# Tuning a minibinder against an actinomycete PHP domain protein

The target is a polymerase/histidinol phosphatase (PHP) N-terminal domain-containing protein from Actinomycetes, possibly a single domain of it. The site is built largely from loops and mixes charged side chains with a few nonpolar patches.

Target sequence: MPAQKIDLHTHSSYSDGTDTIEEMLQKAQDAGLTKMALTDHDTYEGWQEFSALGPKYGIDVLCGTEVSTKLDGHSVHMLAYGYQPGGELDAIFARACDSRRTRGQRMVEKLSVDYPITWEDVIAQTAGETTTIGRPHIADALVATGKFADRKAAFNGPLSPQSPYYASYWAPTPVDAIKAINASGGLAVIAHAFSITRRTSPSDEDIAAMVEAGLAGMERDHRDHLPEQRAHVDRLAKECGLFVTGSSDYHGLGKPNLLGENTTSIEVWEEICSRVSVITLK

Starting 89-residue binder: FIFDLIKKKGKLSRDDRRELYDVLASFSDSQLDEFIDELVKNPEALGVFQQIVIDFMSFLYSEFGDDDDDEEMRRVLARVLRFLIRRMR

Here is the predicted structure of the unmutated complex.
Amino acid sequence: MPAQKIDLHTHSSYSDGTDTIEEMLQKAQDAGLTKMALTDHDTYEGWQEFSALGPKYGIDVLCGTEVSTKLDGHSVHMLAYGYQPGGELDAIFARACDSRRTRGQRMVEKLSVDYPITWEDVIAQTAGETTTIGRPHIADALVATGKFADRKAAFNGPLSPQSPYYASYWAPTPVDAIKAINASGGLAVIAHAFSITRRTSPSDEDIAAMVEAGLAGMERDHRDHLPEQRAHVDRLAKECGLFVTGSSDYHGLGKPNLLGENTTSIEVWEEICSRVSVITLK
Amino acid sequence: FIFDLIKKKGKLSRDDRRELYDVLASFSDSQLDEFIDELVKNPEALGVFQQIVIDFMSFLYSEFGDDDDDEEMRRVLARVLRFLIRRMR
Repeated sequence: MPAQKIDLHTHSSYSDGTDTIEEMLQKAQDAGLTKMALTDHDTYEGWQEFSALGPKYGIDVLCGTEVSTKLDGHSVHMLAYGYQPGGELDAIFARACDSRRTRGQRMVEKLSVDYPITWEDVIAQTAGETTTIGRPHIADALVATGKFADRKAAFNGPLSPQSPYYASYWAPTPVDAIKAINASGGLAVIAHAFSITRRTSPSDEDIAAMVEAGLAGMERDHRDHLPEQRAHVDRLAKECGLFVTGSSDYHGLGKPNLLGENTTSIEVWEEICSRVSVITLK
Repeated sequence: FIFDLIKKKGKLSRDDRRELYDVLASFSDSQLDEFIDELVKNPEALGVFQQIVIDFMSFLYSEFGDDDDDEEMRRVLARVLRFLIRRMR
């Protein structure tokens, strides 16, 4: 049998990757991948297309999602493999999406206590275009009140991340995400937990709480894990009975990461596929 | 502003990145199409702009860490790159 080359962490145009599903599968085939998971951020919209096209390129596919979570105000990504859509994760994705969509309105509500600004004033700044209202439109509305000289004054003042008017988007805790993944018949794997590019990492106590909630594995081989971080993952995984994965975190043109630059063993692939409710959609 | 960045051909300052994001995030689909229509008239400018966006995405994945705005910024920049890629086909 040819060697198995398995990449379990990839992003398509269904989230923040630049490749369509088919473009990504073609590049995966060219890179020699034999097995692959799709893990777009906070969605399963790409699962049907991924399931349908995988066989065309001779690639065994696994459906997944990279779930956004927060721990003490810091982002933690949780890979969710093979869960059944329509469960608790749907509510989580809907709430996170709504939080991002309504963030501007929530900021304007806070601002309206101290400034003569309404949501209608912000909408007026869009020149009749639909839907994509952001902080620049709020800045323009604030300038229109006469209290700020230009956008820069608004951004450095009330729209600053340090201001009391700043609104964060919502995300579940890692523990709540893990429970929702498990309740939906999937497996939870923490992504690049100790990445050298992050300001903070989960403590060993935080990982232990995730294990108690049902964490199944940890991503070990990732380009942002140096040998020290990989050894740390190995120690925790051994102590806690977790499997480890390796992957690219591919985003097409958006990152230099290359498909298959880190891989997962066939034994771990088989374990994941044996334990999840959904490998592909029919 | 964006054409001024293109003329520099240099690395973006922190203030430049913040302002670039804010400008790009404000574009509707039609405004982004119109902006890219203007860029394709000058292939050198198009290439420089594409590299600016790629470098900015690379910076977000490696330098900023994961705060509340990083994911939103990445989605905006990926959207811009997808529009650019579509126009080059």

Binder helix 5 makes most of the initial contacts, including those with target D16, T18 and Y169. Helix 4 lies against the target loop from H251 to K255, while helix 2 meets target R135, P136 and F155.

All structures and changes in binding here are computed, not measured. Each step is compared with the reference, meaning the best design so far.

## Helices 4 and 5 against the target's loops

Step 1 pairs M57T with D67N. Binder M57 rests on target G254, and D67 only grazes target R199. Predicted affinity for the target is maintained, and the start remains the reference. Both new residues keep those contacts, suggesting that neither original side chain is essential, although binder D22 loses its salt bridge to target R135.

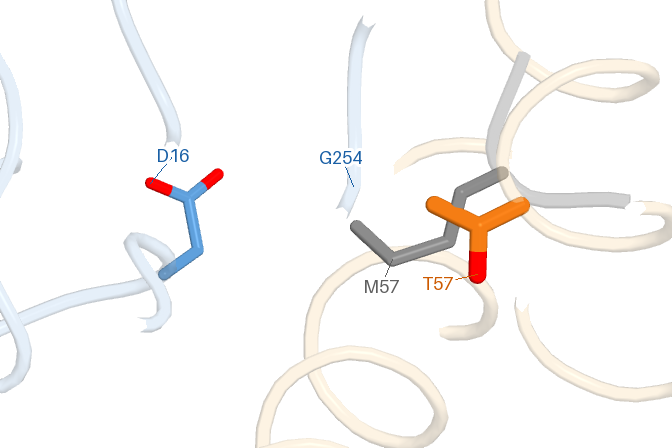
M57T near target D16 and G254, with the old side chain in gray, the new one in orange and target residues in blue. The close-ups each come from a single predicted structure, whose polar contacts are dashed; the text counts only contacts that most of the models share.

Step 2 is E71L. The glutamate hydrogen-bonds to target S68 but sits close to another acid, target D42. As a result of the replacement, predicted affinity increases, and this becomes the reference. Leucine packs against target D16 and H41, and binder R74 and R75 also settle onto D16. Relieving repulsion and adding packing probably outweigh the lost hydrogen bond.

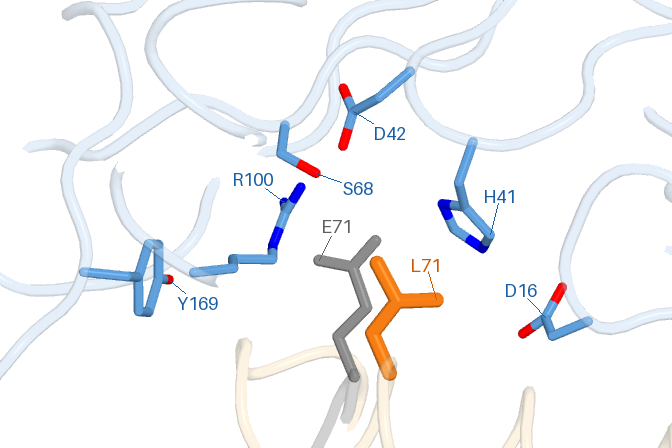
E71L among target D16, H41, D42 and S68.

Step 3 combines R18E, E63F and L71H. Binder R18 lies against target R135 and P161, E63 brushes target T197, and L71 contacts target D16 and H41. As far as binding goes, the set is predicted to be detrimental and is dropped. The complex cannot be modelled reliably, so there are no new contacts to inspect and no single replacement to blame.

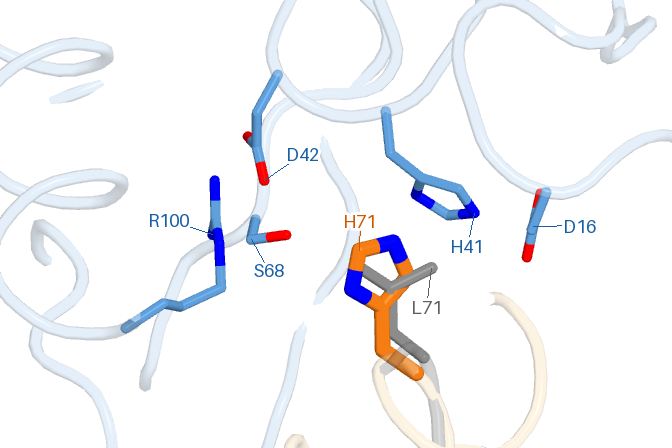
L71H with target D16, H41 and D42.

Step 4 is D69E, at an aspartate that forms a salt bridge with target R103 and a hydrogen bond with target Y166. Computed affinity is maintained, so the reference stands. The longer acid leans on target Y169 instead, apparently an even trade.

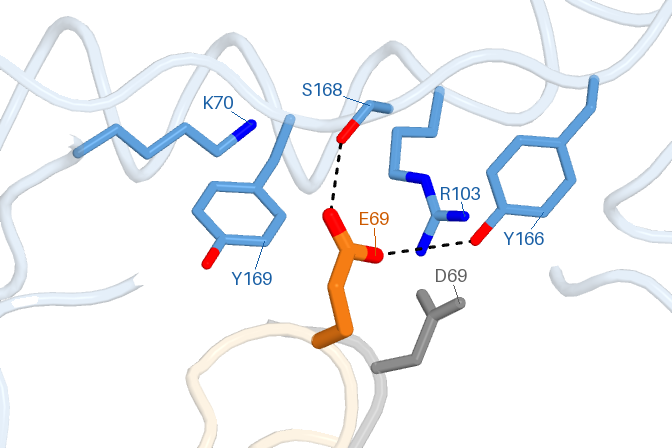
D69E near target R103, Y166 and Y169.

## Around target R135, Y169 and D16

Step 5 is R18D. The arginine touches target P161 and R135, placing two positive charges together. With this replacement, predicted affinity holds, and the reference keeps R18. Aspartate hardly reaches R135, so lost packing may cancel any relief from repulsion.

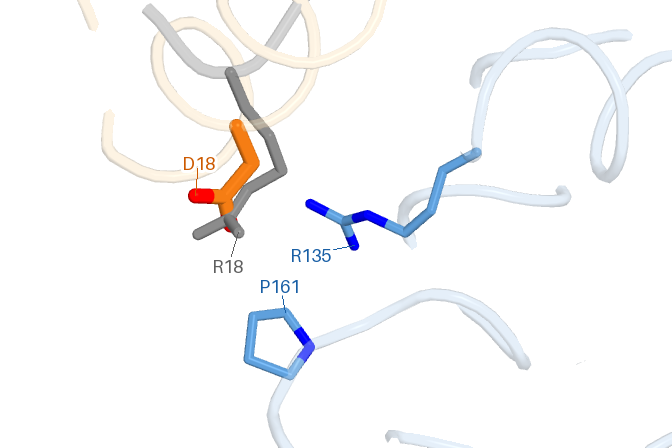
R18D beside target R135 and P161.

Step 6, D68R, reverses the charge of a binder residue resting on target Y169. For binding, the change is predicted to be neutral and is not kept. The arginine finds no stable partner, which suggests that the aspartate's contact contributes little.

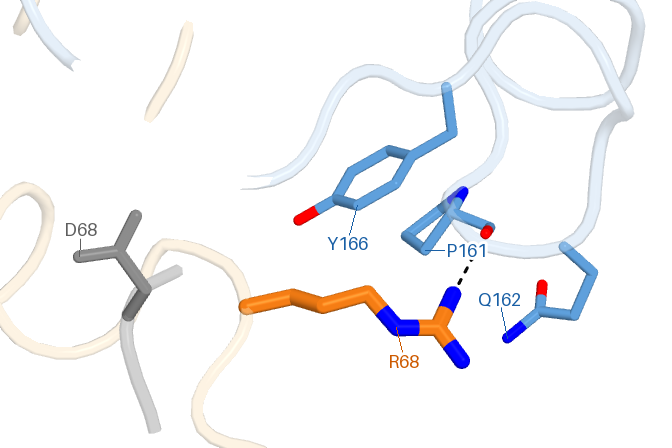
D68R near target P161, Q162 and Y166, with the old binder overlaid on the new pose.

Step 7 is A78L, where a small alanine sits against target D16. Predicted affinity worsens, so alanine stays. Leucine still contacts D16, and new hydrogen bonds appear elsewhere, but binder M57 leaves target G254 and binder Y61 loses its hydrogen bond to target H251. The extra bulk probably disturbs how the helices sit.

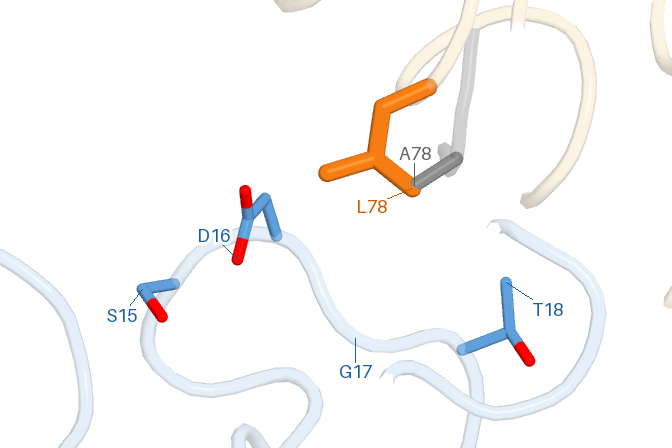
A78L against target S15, D16, G17 and T18.

## The target's H251 loop and the binder's periphery

Step 8 is S58H, at a serine that just skims target G254. After the replacement, modelled affinity holds, leaving the reference unchanged. Histidine hydrogen-bonds to the backbone of target L253 and touches target K255 and P256. Meanwhile binder D22 loses its salt bridge to target R135, which may offset those gains.

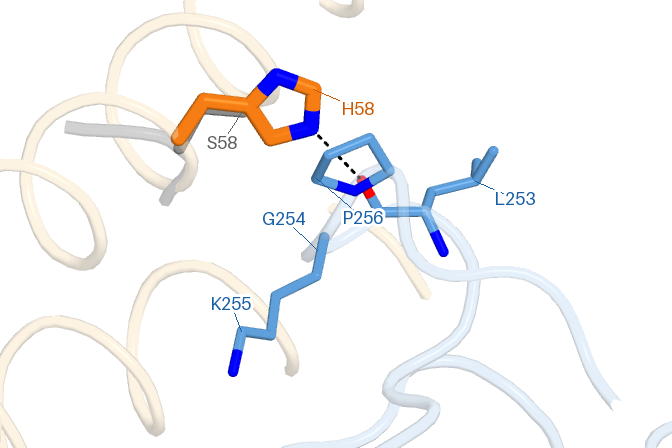
S58H alongside target L253, G254, K255 and P256.

Step 9 joins Y61N and D68E. Binder Y61 hydrogen-bonds to target D16 and H251 and packs along H251, G254 and K255, while binder D68 touches target Y169. The pair is neutral for predicted binding and is set aside. Asparagine merely grazes target T197, but binder E68 and E72 gain salt bridges to target K70 and R100, respectively, possibly compensating for the missing ring.

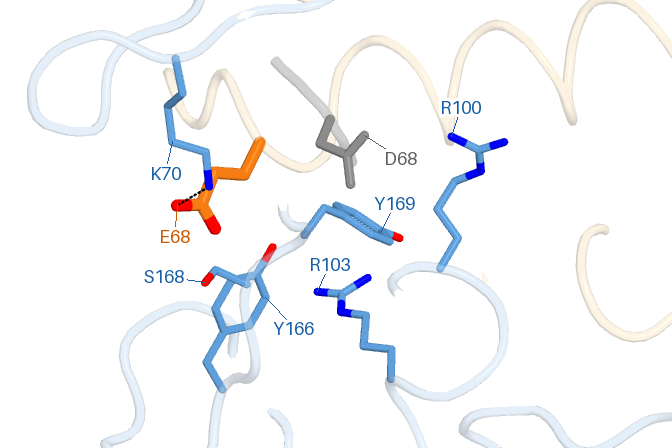
D68E near target K70, R100, S168 and Y169.

Step 10 is K41S, at a helix 3 lysine with no lasting target contact. Expected affinity is maintained, and the reference stays. Serine makes no lasting contact either, the likely reason so little changes.

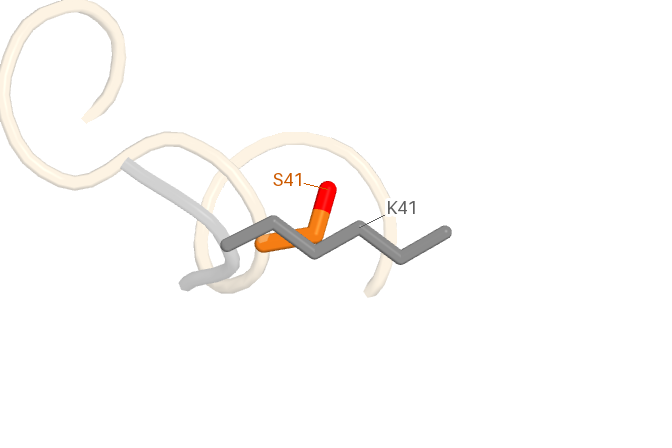
K41S, with no target residue near enough to show.

Step 11 brings Y61F with D68M. Again, the tyrosine bonds to target D16 and H251 and lies along the H251 loop, and the aspartate touches target Y169. As a result of the pair, predicted affinity increases, and both enter the reference. The binder shifts: F61 packs against target H251 and K255, I54 meets target L253, and M68 has no steady partner. The tyrosine hydroxyl seems dispensable, but neither replacement can be credited alone.

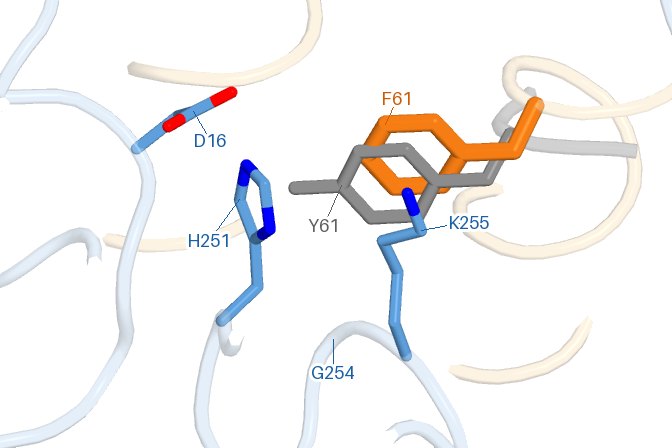
Y61F with target D16, H251, G254 and K255.

## Along the target's arginines

Step 12 combines F1M, D22E and D69E. Binder F1 has no stable target contact, D22 pairs with target R135 and touches P136 and F155, and binder D69 now pairs with target R198. As far as binding goes, the trio is predicted to be beneficial and is carried forward.

Binder M1 stays off the target, and E22 keeps the aspartate's partners. E69 forms salt bridges with target R103 and R135, hydrogen-bonds to Y166 and rests on Y169, while binder D67 gains hydrogen bonds to target S75 and H77. This richer polar network may help, though D69E alone is neutral in step 4 and the three effects cannot be separated.

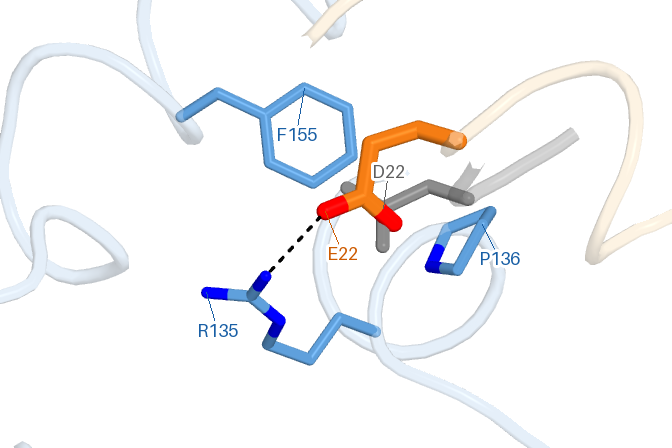
D22E against target R135, P136 and F155.

Step 13 is F59L, at a helix 4 position without persistent target contact. Predicted affinity improves, giving a new reference. Leucine does not engage the target either, but the backbone of binder E63 gains a hydrogen bond to target R199, while binder E69 loses its polar links to target R103 and Y166. An indirect effect through the binder's own packing is plausible, although the contacts do not establish it.

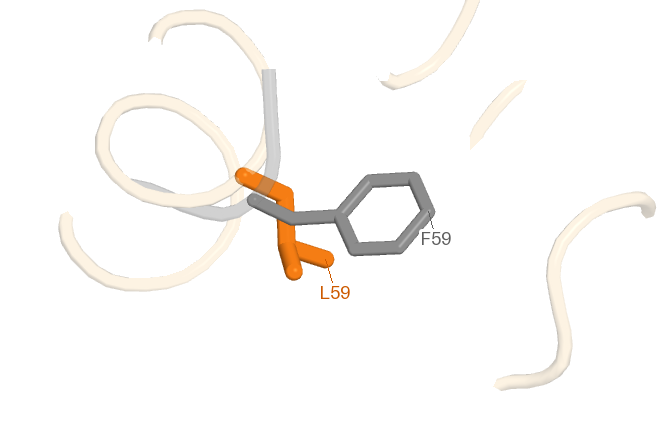
F59L, with no target residue close enough to appear.

Step 14 is E72M. The glutamate packs against target R100 and Y169 and forms a salt bridge with R100. With methionine there, computed affinity decreases, so E72 stays. The packing survives without the salt bridge, suggesting that the charge matters. Binder E63 also loses hydrogen bonds with target R199, which may add to the cost.

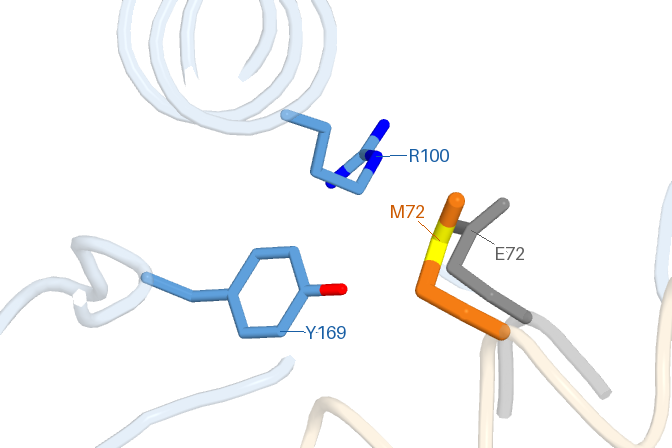
E72M next to target R100 and Y169.

Step 15 restores two starting residues through E22D and L71E. Binder E22 contacts target R135, P136 and F155, and L71 lies on target D16 and H41. For predicted binding, the pair is strongly detrimental and is discarded. Binder D22 keeps the same partners, whereas E71 retains H41, loses D16 and again approaches target D42. Together with step 2, this points to repulsion at position 71, though E22D may contribute.

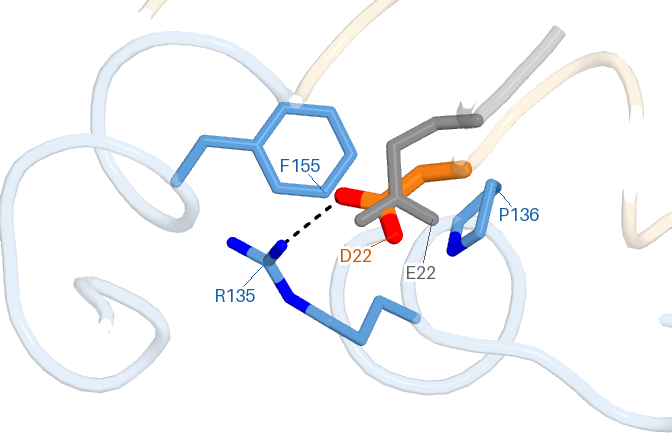
E22D against target R135, P136 and F155.

Step 16 is R18S, at an arginine that still lies near the like-charged target R135. Predicted affinity worsens sharply, and the reference stands. Serine scarcely reaches R135, and binder E63 loses packing and hydrogen bonds with target R199. The local contacts do not explain so large a drop, particularly as R18D is tolerated in an earlier reference.

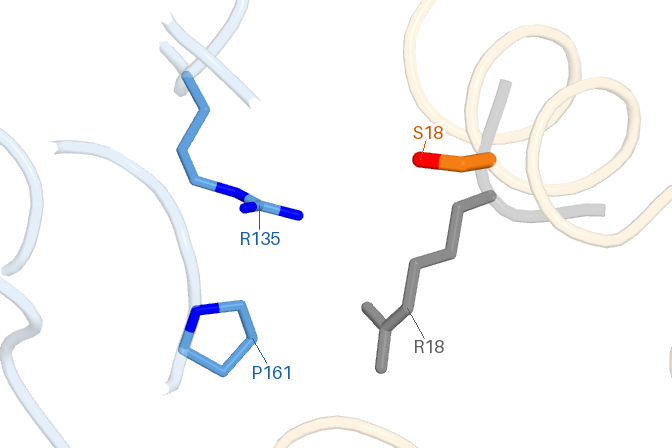
R18S beside target R135 and P161.

## What the interface asks for

The best design is the reference from step 13, which is predicted to bind far better than the start and has a confidently modelled interface. It carries F1M, D22E, F59L, Y61F, D68M, D69E and E71L.

Final sequence: MIFDLIKKKGKLSRDDRRELYEVLASFSDSQLDEFIDELVKNPEALGVFQQIVIDFMSLLFSEFGDDMEDLEMRRVLARVLRFLIRRMR

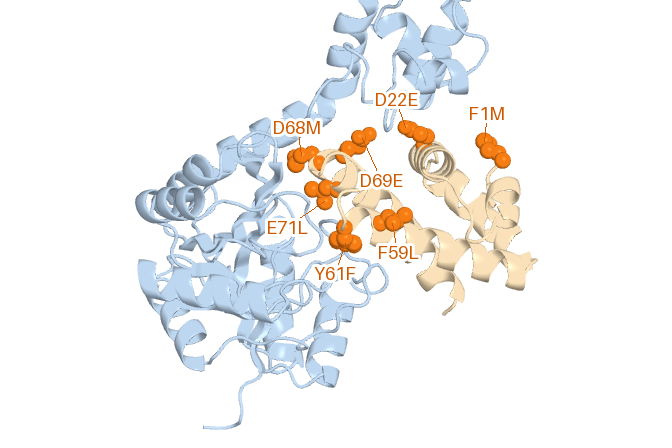
The whole final complex, with the target in pale blue, the binder in pale orange and side chains that differ from the start as orange spheres.

On helix 5, the predictions favor leucine at 71 against target D16 and H41, an acid at 72 for target R100, and a small residue at 78. Binder R74 and R89 add salt bridges to target D16 and E23, and L81 and R82 cover target T18, though these four are untested.

Helix 4 does best with leucine at 59. In the best design, its nonpolar I54, M57 and F61 line the target's H251 loop, while binder E22 and E63 pair with target R135 and R199. Binder position 68 appears tolerant of varied side chains.

The predictions argue against an acid at binder position 71, extra bulk at 78, loss of the charge at 72, and serine in place of R18, however unfavorable that arginine's surroundings look.